Designing a minibinder against a peptidase M15A domain

The target is a peptidase M15A C-terminal domain-containing protein: MLNKYFKRKEFACRCGCGTSTVDAELLQVVTDVREHFGVPVVITSGHRCAKHNANVGGAKNSMHLTGKAADIKVQGITPYRVWSYLTARYPNRYGIGSYQNFTHIDVRDGCARW

The starting binder is: QLNENERRVEDAKGNRFLIRREPAGPNGIYKARVYKLDAAGEPEEIYRAKDDNVAAVISDAIDEAQRRYA

This is the structural model for those sequences.
């Protein structure tokens, strides 16, 4: 277990290579979401290995490569409510995006909202 | 809910960016075009992004734009 809520494998690259880098700051943010809402958080996308990233033509500086990004689904909570919480909690930090079926969070240097 | 195919972002310096994502092609790869808007609102394409992850194609494109105009 990375902590009492999350196992490292939940962040593993979806290509099946077995790598699962998780940045400590990202882990703290998703743990904050888990504690705030009090319900399970599913990591729908986390780490991406260099081979998979190259195969899809992904950005060479992708935050998924260094475990600094996650797409999450909070059970019973809309992606917009998750986005609203994160935005209010971290008003000048991180990249936070709302999608129909999940919320994106990354621990970039800087601030971006979408 | 915002339009998932088009996003607008403004940075702390007032730079305005527009990101337009195309639907995934038959191979499952999303493409996005990134524009910087000038003072009159005219777009100039500055970057093209690809990714099989619908969120990553946008998030990484925003990050690249922010790095270029930091």
């Amino acid at each position: 277990m990375l902590n009492k809520y999350f196992k490292r494998k939940e962040f593993a690259c979806r290509c099946g290579c077995g790598t699962s880098t998780v940045d400590a700051e990202l882990l703290q943010v998703v743990t904050d979401v888990r504690e705030h809402f009090g319900v399970p958080v599913v990591i729908t996308s986390g780490h991406r290995c260099a081979k998979h990233n190259a195969n899809v033509g992904g950005a060479k500086n992708s935050m998924h490569l260094t475990g600094k990004a996650a797409d999450i689904k909070v059970q019973g909570i809309t992606p917009y409510r998750v986005w609203s919480y994160l935005t209010a909690r971290y008003p000048n930090r991180y990249g936070i995006g709302s999608y129909q079926n999940f919320t994106h969070i990354d621990v970039r240097d800087g601030c971006a909202r979408w | 809910q915002l339009n998932e195919n088009e996003r607008r972002v403004e940075d702390a310096k007032g730079n305005r960016f527009l990101i337009r994502r195309e639907p995934a092609g038959p191979n499952g790869i999303y493409k996005a075009r990134v524009y910087k808007l000038d003072a009159a609102g005219e777009p100039e394409e500055i970057y093209r992004a690809k990714d099989d992850n619908v969120a990553a194609v946008i998030s990484d494109a925003i990050d690249e734009a922010q790095r270029r105009y930091a």

Every structure here is modelled, and each effect on binding comes from a computed interface score rather than an experiment.

What does Lys50Asp+Glu64Met do to the starting binder? Lys50 is in strand 4 and Glu64 in the helix, and neither has known contacts because the starting placement is uncertain.

Prediction: The mutant is inferior by the score and is dropped. Its placement is also uncertain, so contacts offer no explanation.

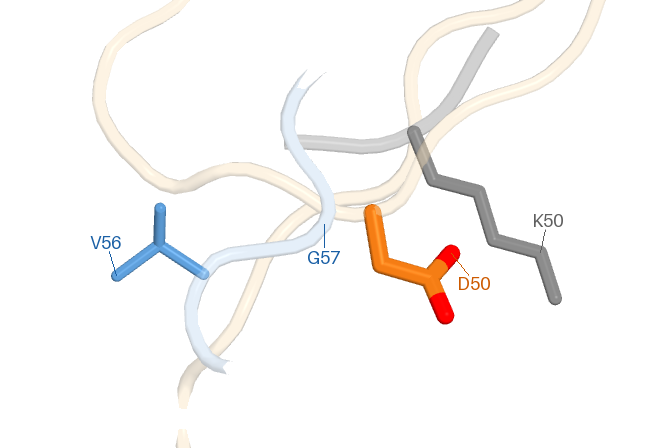
Lys50Asp near target Val56 and Gly57, with the old side chain gray, the new one orange and target residues blue. Each close-up shows one of several predicted models, with close polar atoms joined by dashes; the text counts only contacts that most of the models share.

What about Ala55Ser+Ile58Val, at two helix positions that likewise lack defined contacts?

Prediction: This is a better predicted binder and becomes the best design so far. Ser55 hydrogen-bonds to target Asp71 and His104 and rests against Tyr99 and Phe102, while Val58 meets target Trp114. The added hydroxyl and smaller hydrophobic group may together seat the helix.

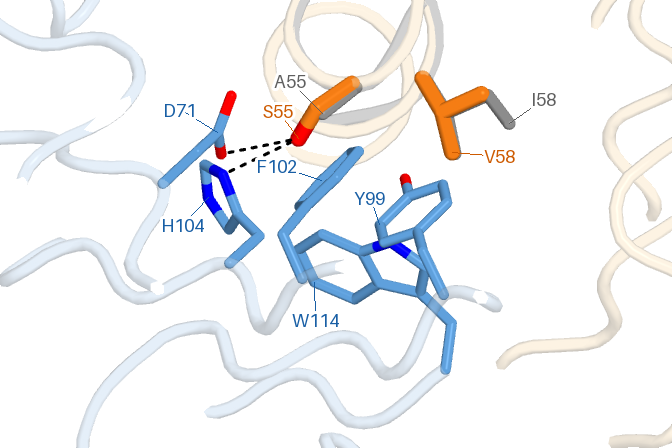
Ala55Ser+Ile58Val with target Asp71, Tyr99, Phe102, His104 and Trp114.

How does Gln1Arg+Arg8Ser+Ser55Asp compare? Terminal Gln1 grazes target Trp114, Arg8 in strand 1 brushes target Arg113, and Ser55 makes the bonds just described.

Prediction: It is expected to hurt greatly, and no reliable placement remains. Asp55 might be repelled by target Asp71, though the other edits could contribute.

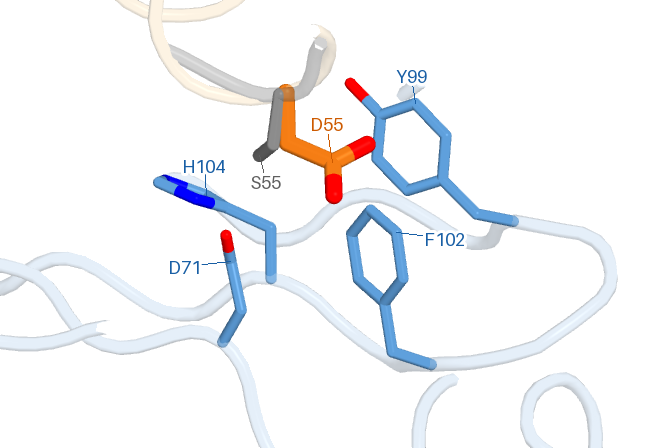
Ser55Asp, overlaid on the earlier pose, with target Asp71, Tyr99, Phe102 and His104.

What follows from Asp63Ala alone? This helix aspartate lies against target Met63.

Prediction: The mutant is a far poorer predicted binder, with no settled position. That modest contact does not explain so large a loss.

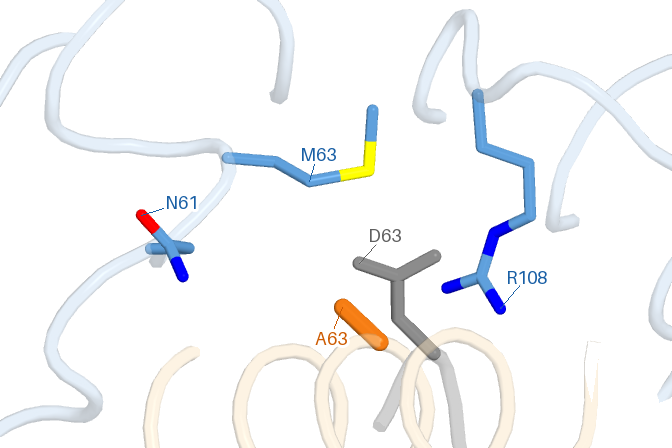
Asp63Ala with target Asn61, Met63 and Arg108.

And Asp52Thr? In the loop before the helix, Asp52 forms a salt bridge with target Arg48, hydrogen-bonds to His52 and touches Val56.

Prediction: The edit is predicted to be severely damaging, leaving the binding mode unclear. Threonine is neutral and branched, so it probably cannot replace a carboxylate suited to these polar partners.

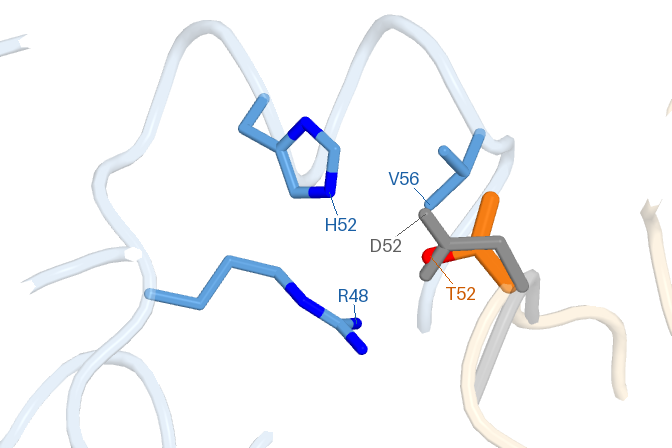
Asp52Thr, overlaid on the earlier pose, with target Arg48, His52 and Val56.

How does Gln1Glu+Arg21Tyr+Ile29Arg fare? Gln1 skims target Trp114, Arg21 in strand 2 skims Tyr99, and loop residue Ile29 leans on target Val56.

Prediction: It is expected to be a weaker binder. Arg29 still reaches Val56, but Glu1 and Tyr21 make no lasting contact. Binder Asn53 gains a hydrogen bond to target Asp71, and Val54 meets Tyr99. However, binder Glu4 loses Tyr99 and its bond to the Gln100 backbone, and Asp52 loses its bond to His52. These losses may outweigh the gains.

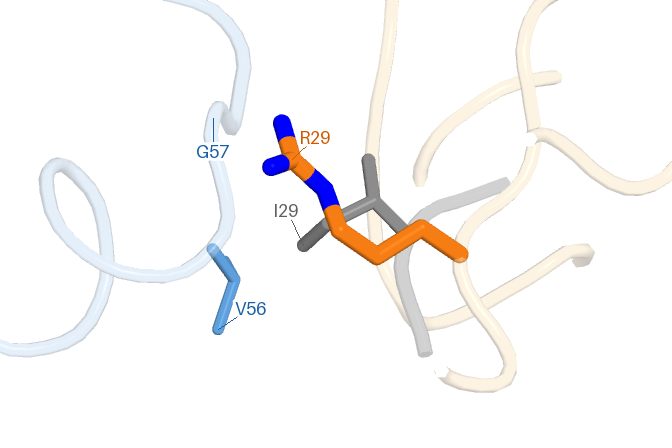
Ile29Arg with target Val56 and Gly57.

What happens with Asp52Glu+Ile62Val+Arg67Lys? Asp52 pairs with target Arg48, while in the helix Ile62 contacts target Trp114 and Arg67 contacts Asn61.

Prediction: The mutant is inferior by the score, and its position is doubtful. Every charge is preserved, so side-chain reach or shape may matter, though no one edit can be blamed.

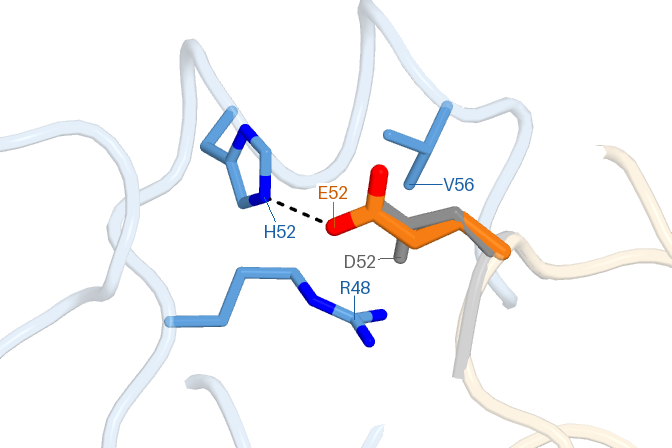
Asp52Glu with target Arg48, His52 and Val56.

Where does Glu4Tyr+Lys50Gln+Asp63His lead? Loop residue Glu4 touches target Tyr99 and Gln100, bonding to the latter's backbone. Lys50 skirts the target loop from Val56 to Ala59, and Asp63 meets Met63.

Prediction: It is a much poorer predicted binder, without a dependable pose. A bulky ring at position 4 may be unable to reproduce the carboxylate's hydrogen bond, but that edit is not isolated.

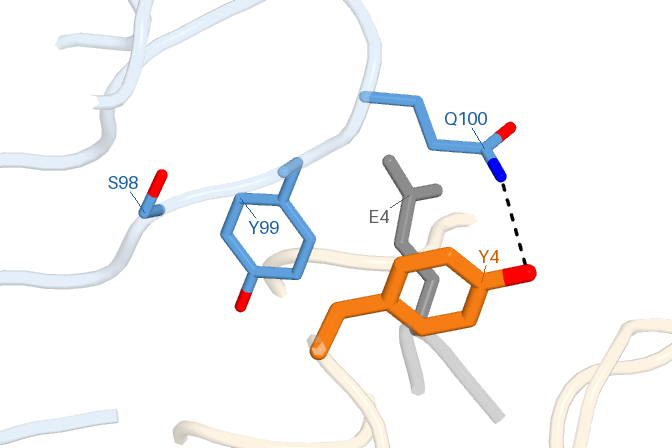
Glu4Tyr with target Ser98, Tyr99 and Gln100.

What should we expect of Arg7Met+Val9Phe+Val58Trp? In strand 1, Arg7 bonds to the target's Ser98 backbone and lies along Trp114, while Val9 brushes Ala112 through Trp114. Val58 also contacts Trp114.

Prediction: The combination is expected to hurt badly, and the docking becomes uncertain. Methionine cannot donate arginine's hydrogen bond, and the added rings may crowd Trp114.

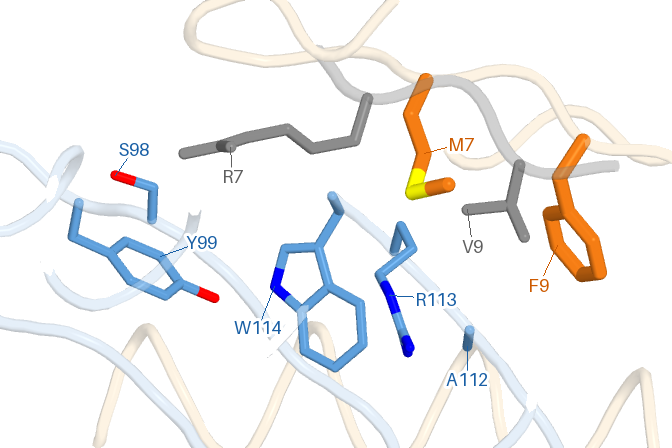
Arg7Met and Val9Phe with target Ser98, Tyr99, Ala112, Arg113 and Trp114.

What is the effect of Asp51Ala? This strand 4 aspartate forms a salt bridge with target Arg48.

Prediction: The mutant is far inferior by the score and cannot be placed reliably. As the only edit, it suggests that the charge pairing is an important anchor.

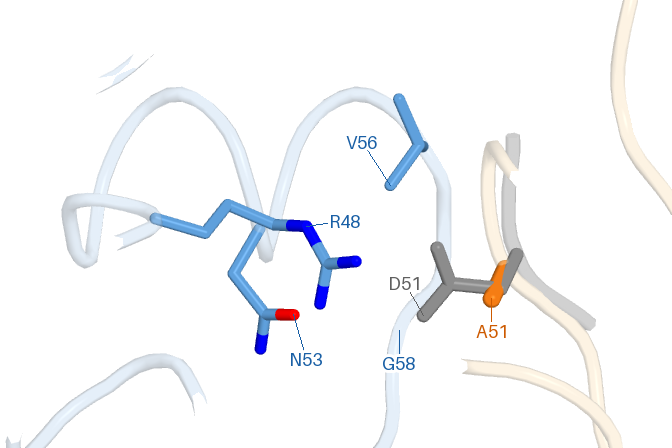
Asp51Ala with target Arg48, Asn53, Val56 and Gly58.

How about Glu4Tyr+Ser59Asn? Glu4 bonds to target Gln100. Helix residue Ser59 nestles against target His104 and Trp114, and its backbone bonds to Arg108.

Prediction: A much weaker binder is expected, with no clear pose. Asparagine may be too large for serine's niche, although Tyr4 could also be responsible.

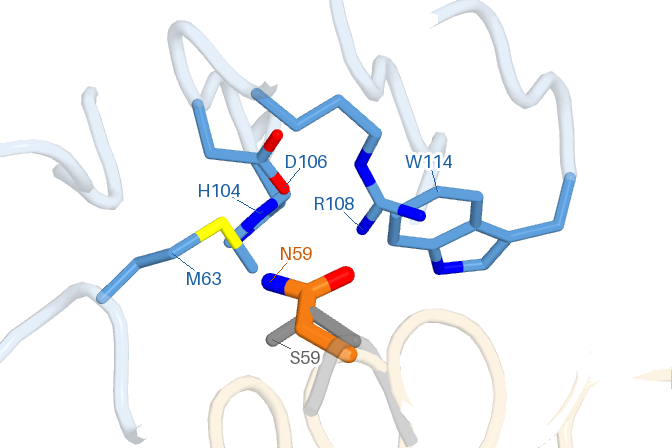
Ser59Asn, overlaid on the earlier pose, with target Met63, His104, Asp106, Arg108 and Trp114.

And Asn53Gln+Ser59Asn+Ile62Asn? The binder's loop residue Asn53 hydrogen-bonds to target Ser45, while Ser59 and Ile62 both touch Trp114.

Prediction: These edits are predicted to be highly damaging, and the placement is unresolved. Polar amides may suit the tryptophan's face poorly, and the longer Gln53 could miss Ser45.

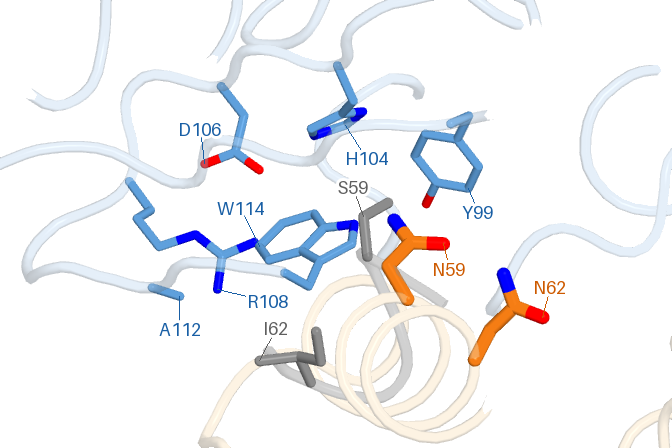
Ser59Asn and Ile62Asn with target Tyr99, His104, Asp106, Arg108 and Trp114.

What does Val58Tyr+Asp63Glu bring? Along the helix, Val58 sits against target Trp114 and Asp63 against Met63.

Prediction: This is a far poorer predicted binder, with an ambiguous position. Like the earlier Trp58, Tyr58 may overfill the space, but neither ring is tested alone.

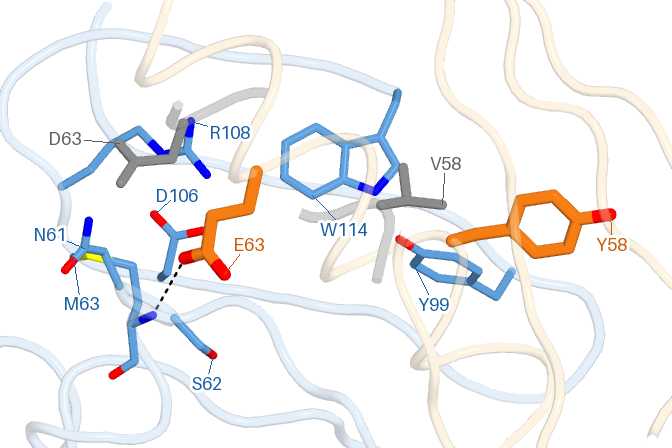
Val58Tyr+Asp63Glu with target Asn61, Ser62, Met63, Tyr99, Arg108 and Trp114.

What about Arg7Lys, where the arginine contacts target Trp114 and bonds to the Ser98 backbone?

Prediction: The edit is predicted to be advantageous and joins Ser55 and Val58 in the best design so far. Lys7 keeps both interactions and adds contact with target Tyr99, which Ser55 gives up. Its slimmer tip may fit the aromatic surroundings better while still donating a hydrogen bond.

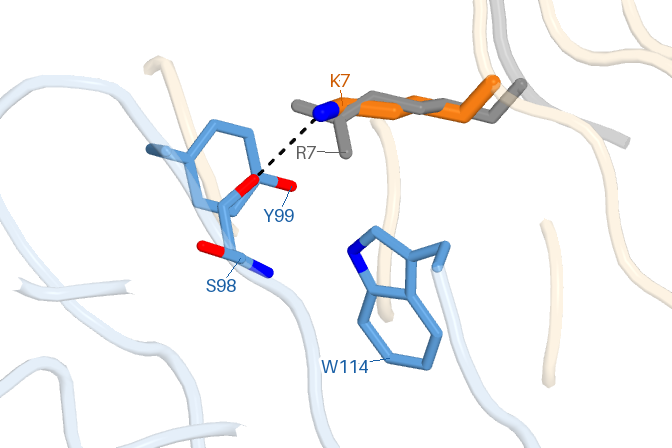
Arg7Lys with target Ser98, Tyr99 and Trp114.

How does Asn53Pro+Asp60Pro+Asp63Glu turn out? Binder Asn53 bonds to target Ser45, and Asp63 touches Met63. Helix residue Asp60 lies by target Ala59 and bonds to Ser62 and the Met63 backbone.

Prediction: It is expected to hurt heavily, leaving no trustworthy pose. Proline cannot make those side-chain bonds and may distort the helix.

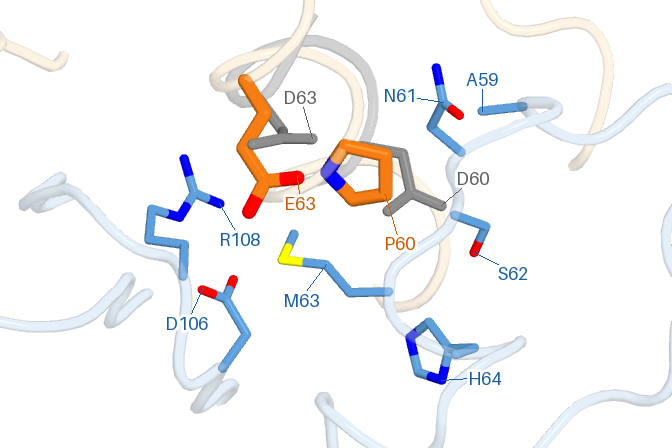
Asp60Pro and Asp63Glu, overlaid on the earlier pose, with target Ala59, Asn61, Ser62, Met63 and Arg108.

What comes of Glu4Asp+Ala12Gly+Asp63Ala? Glu4 engages target Tyr99 and Gln100, loop residue Ala12 has no consistent partner, and Asp63 touches Met63.

Prediction: The mutant is superior by the score, and all three edits are kept. Asp4 preserves its predecessor's contacts, Gly12 grazes target Cys111, and Ala63 brushes Met63 and Arg108. Binder Glu10 gains a backbone-to-backbone hydrogen bond with target Arg113, and Lys50 settles against Gly57, while Arg67 leaves Asn61. Glycine's flexibility may allow the new backbone bond, but the credit cannot be divided. Asp63Ala scored badly alone in an earlier design, so its effect apparently depends on context.

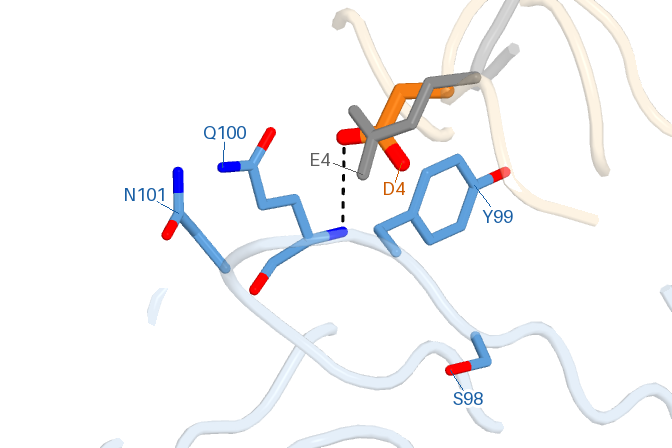
Glu4Asp with target Ser98, Tyr99, Gln100 and Asn101.

The overall best design carries Glu4Asp+Arg7Lys+Ala12Gly+Ala55Ser+Ile58Val+Asp63Ala. It is a far better predicted binder than the start, with a confidently modelled interface.

Its sequence is: QLNDNEKRVEDGKGNRFLIRREPAGPNGIYKARVYKLDAAGEPEEIYRAKDDNVSAVVSDAIAEAQRRYA

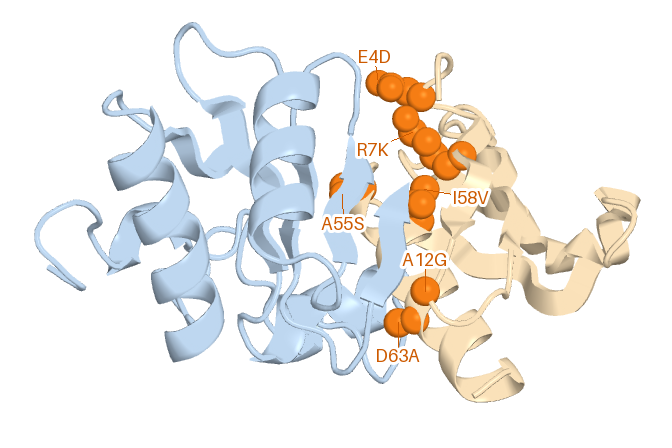
The final complex, with the target pale blue, the binder pale orange and side chains that differ from the start as orange spheres.

What, then, does this target want? Around its Trp114, the predictions favor compact side chains: aliphatic Val58 and Ile62, small Ser59, and slender Lys7 reaching the target's Ser98 backbone. They favor a small hydroxyl at binder position 55 for target Asp71 and His104. They also favor aspartates at binder position 51 for target Arg48, 52 for His52, 60 for Ser62 and 4 for the Gln100 backbone. Hydrogen bonds from binder Asn53 to target Ser45, Glu10 to Arg113, and Gln66 to Arg108 and Cys111 extend the modelled interface.

The clearest things to avoid are Asp51Ala and Asp52Thr, each predicted to be very damaging alone. Mutants with several edits also argue, less directly, against rings at binder positions 4 and 58, an acid at 55, asparagine at 59 or 62, and proline at 53 or 60.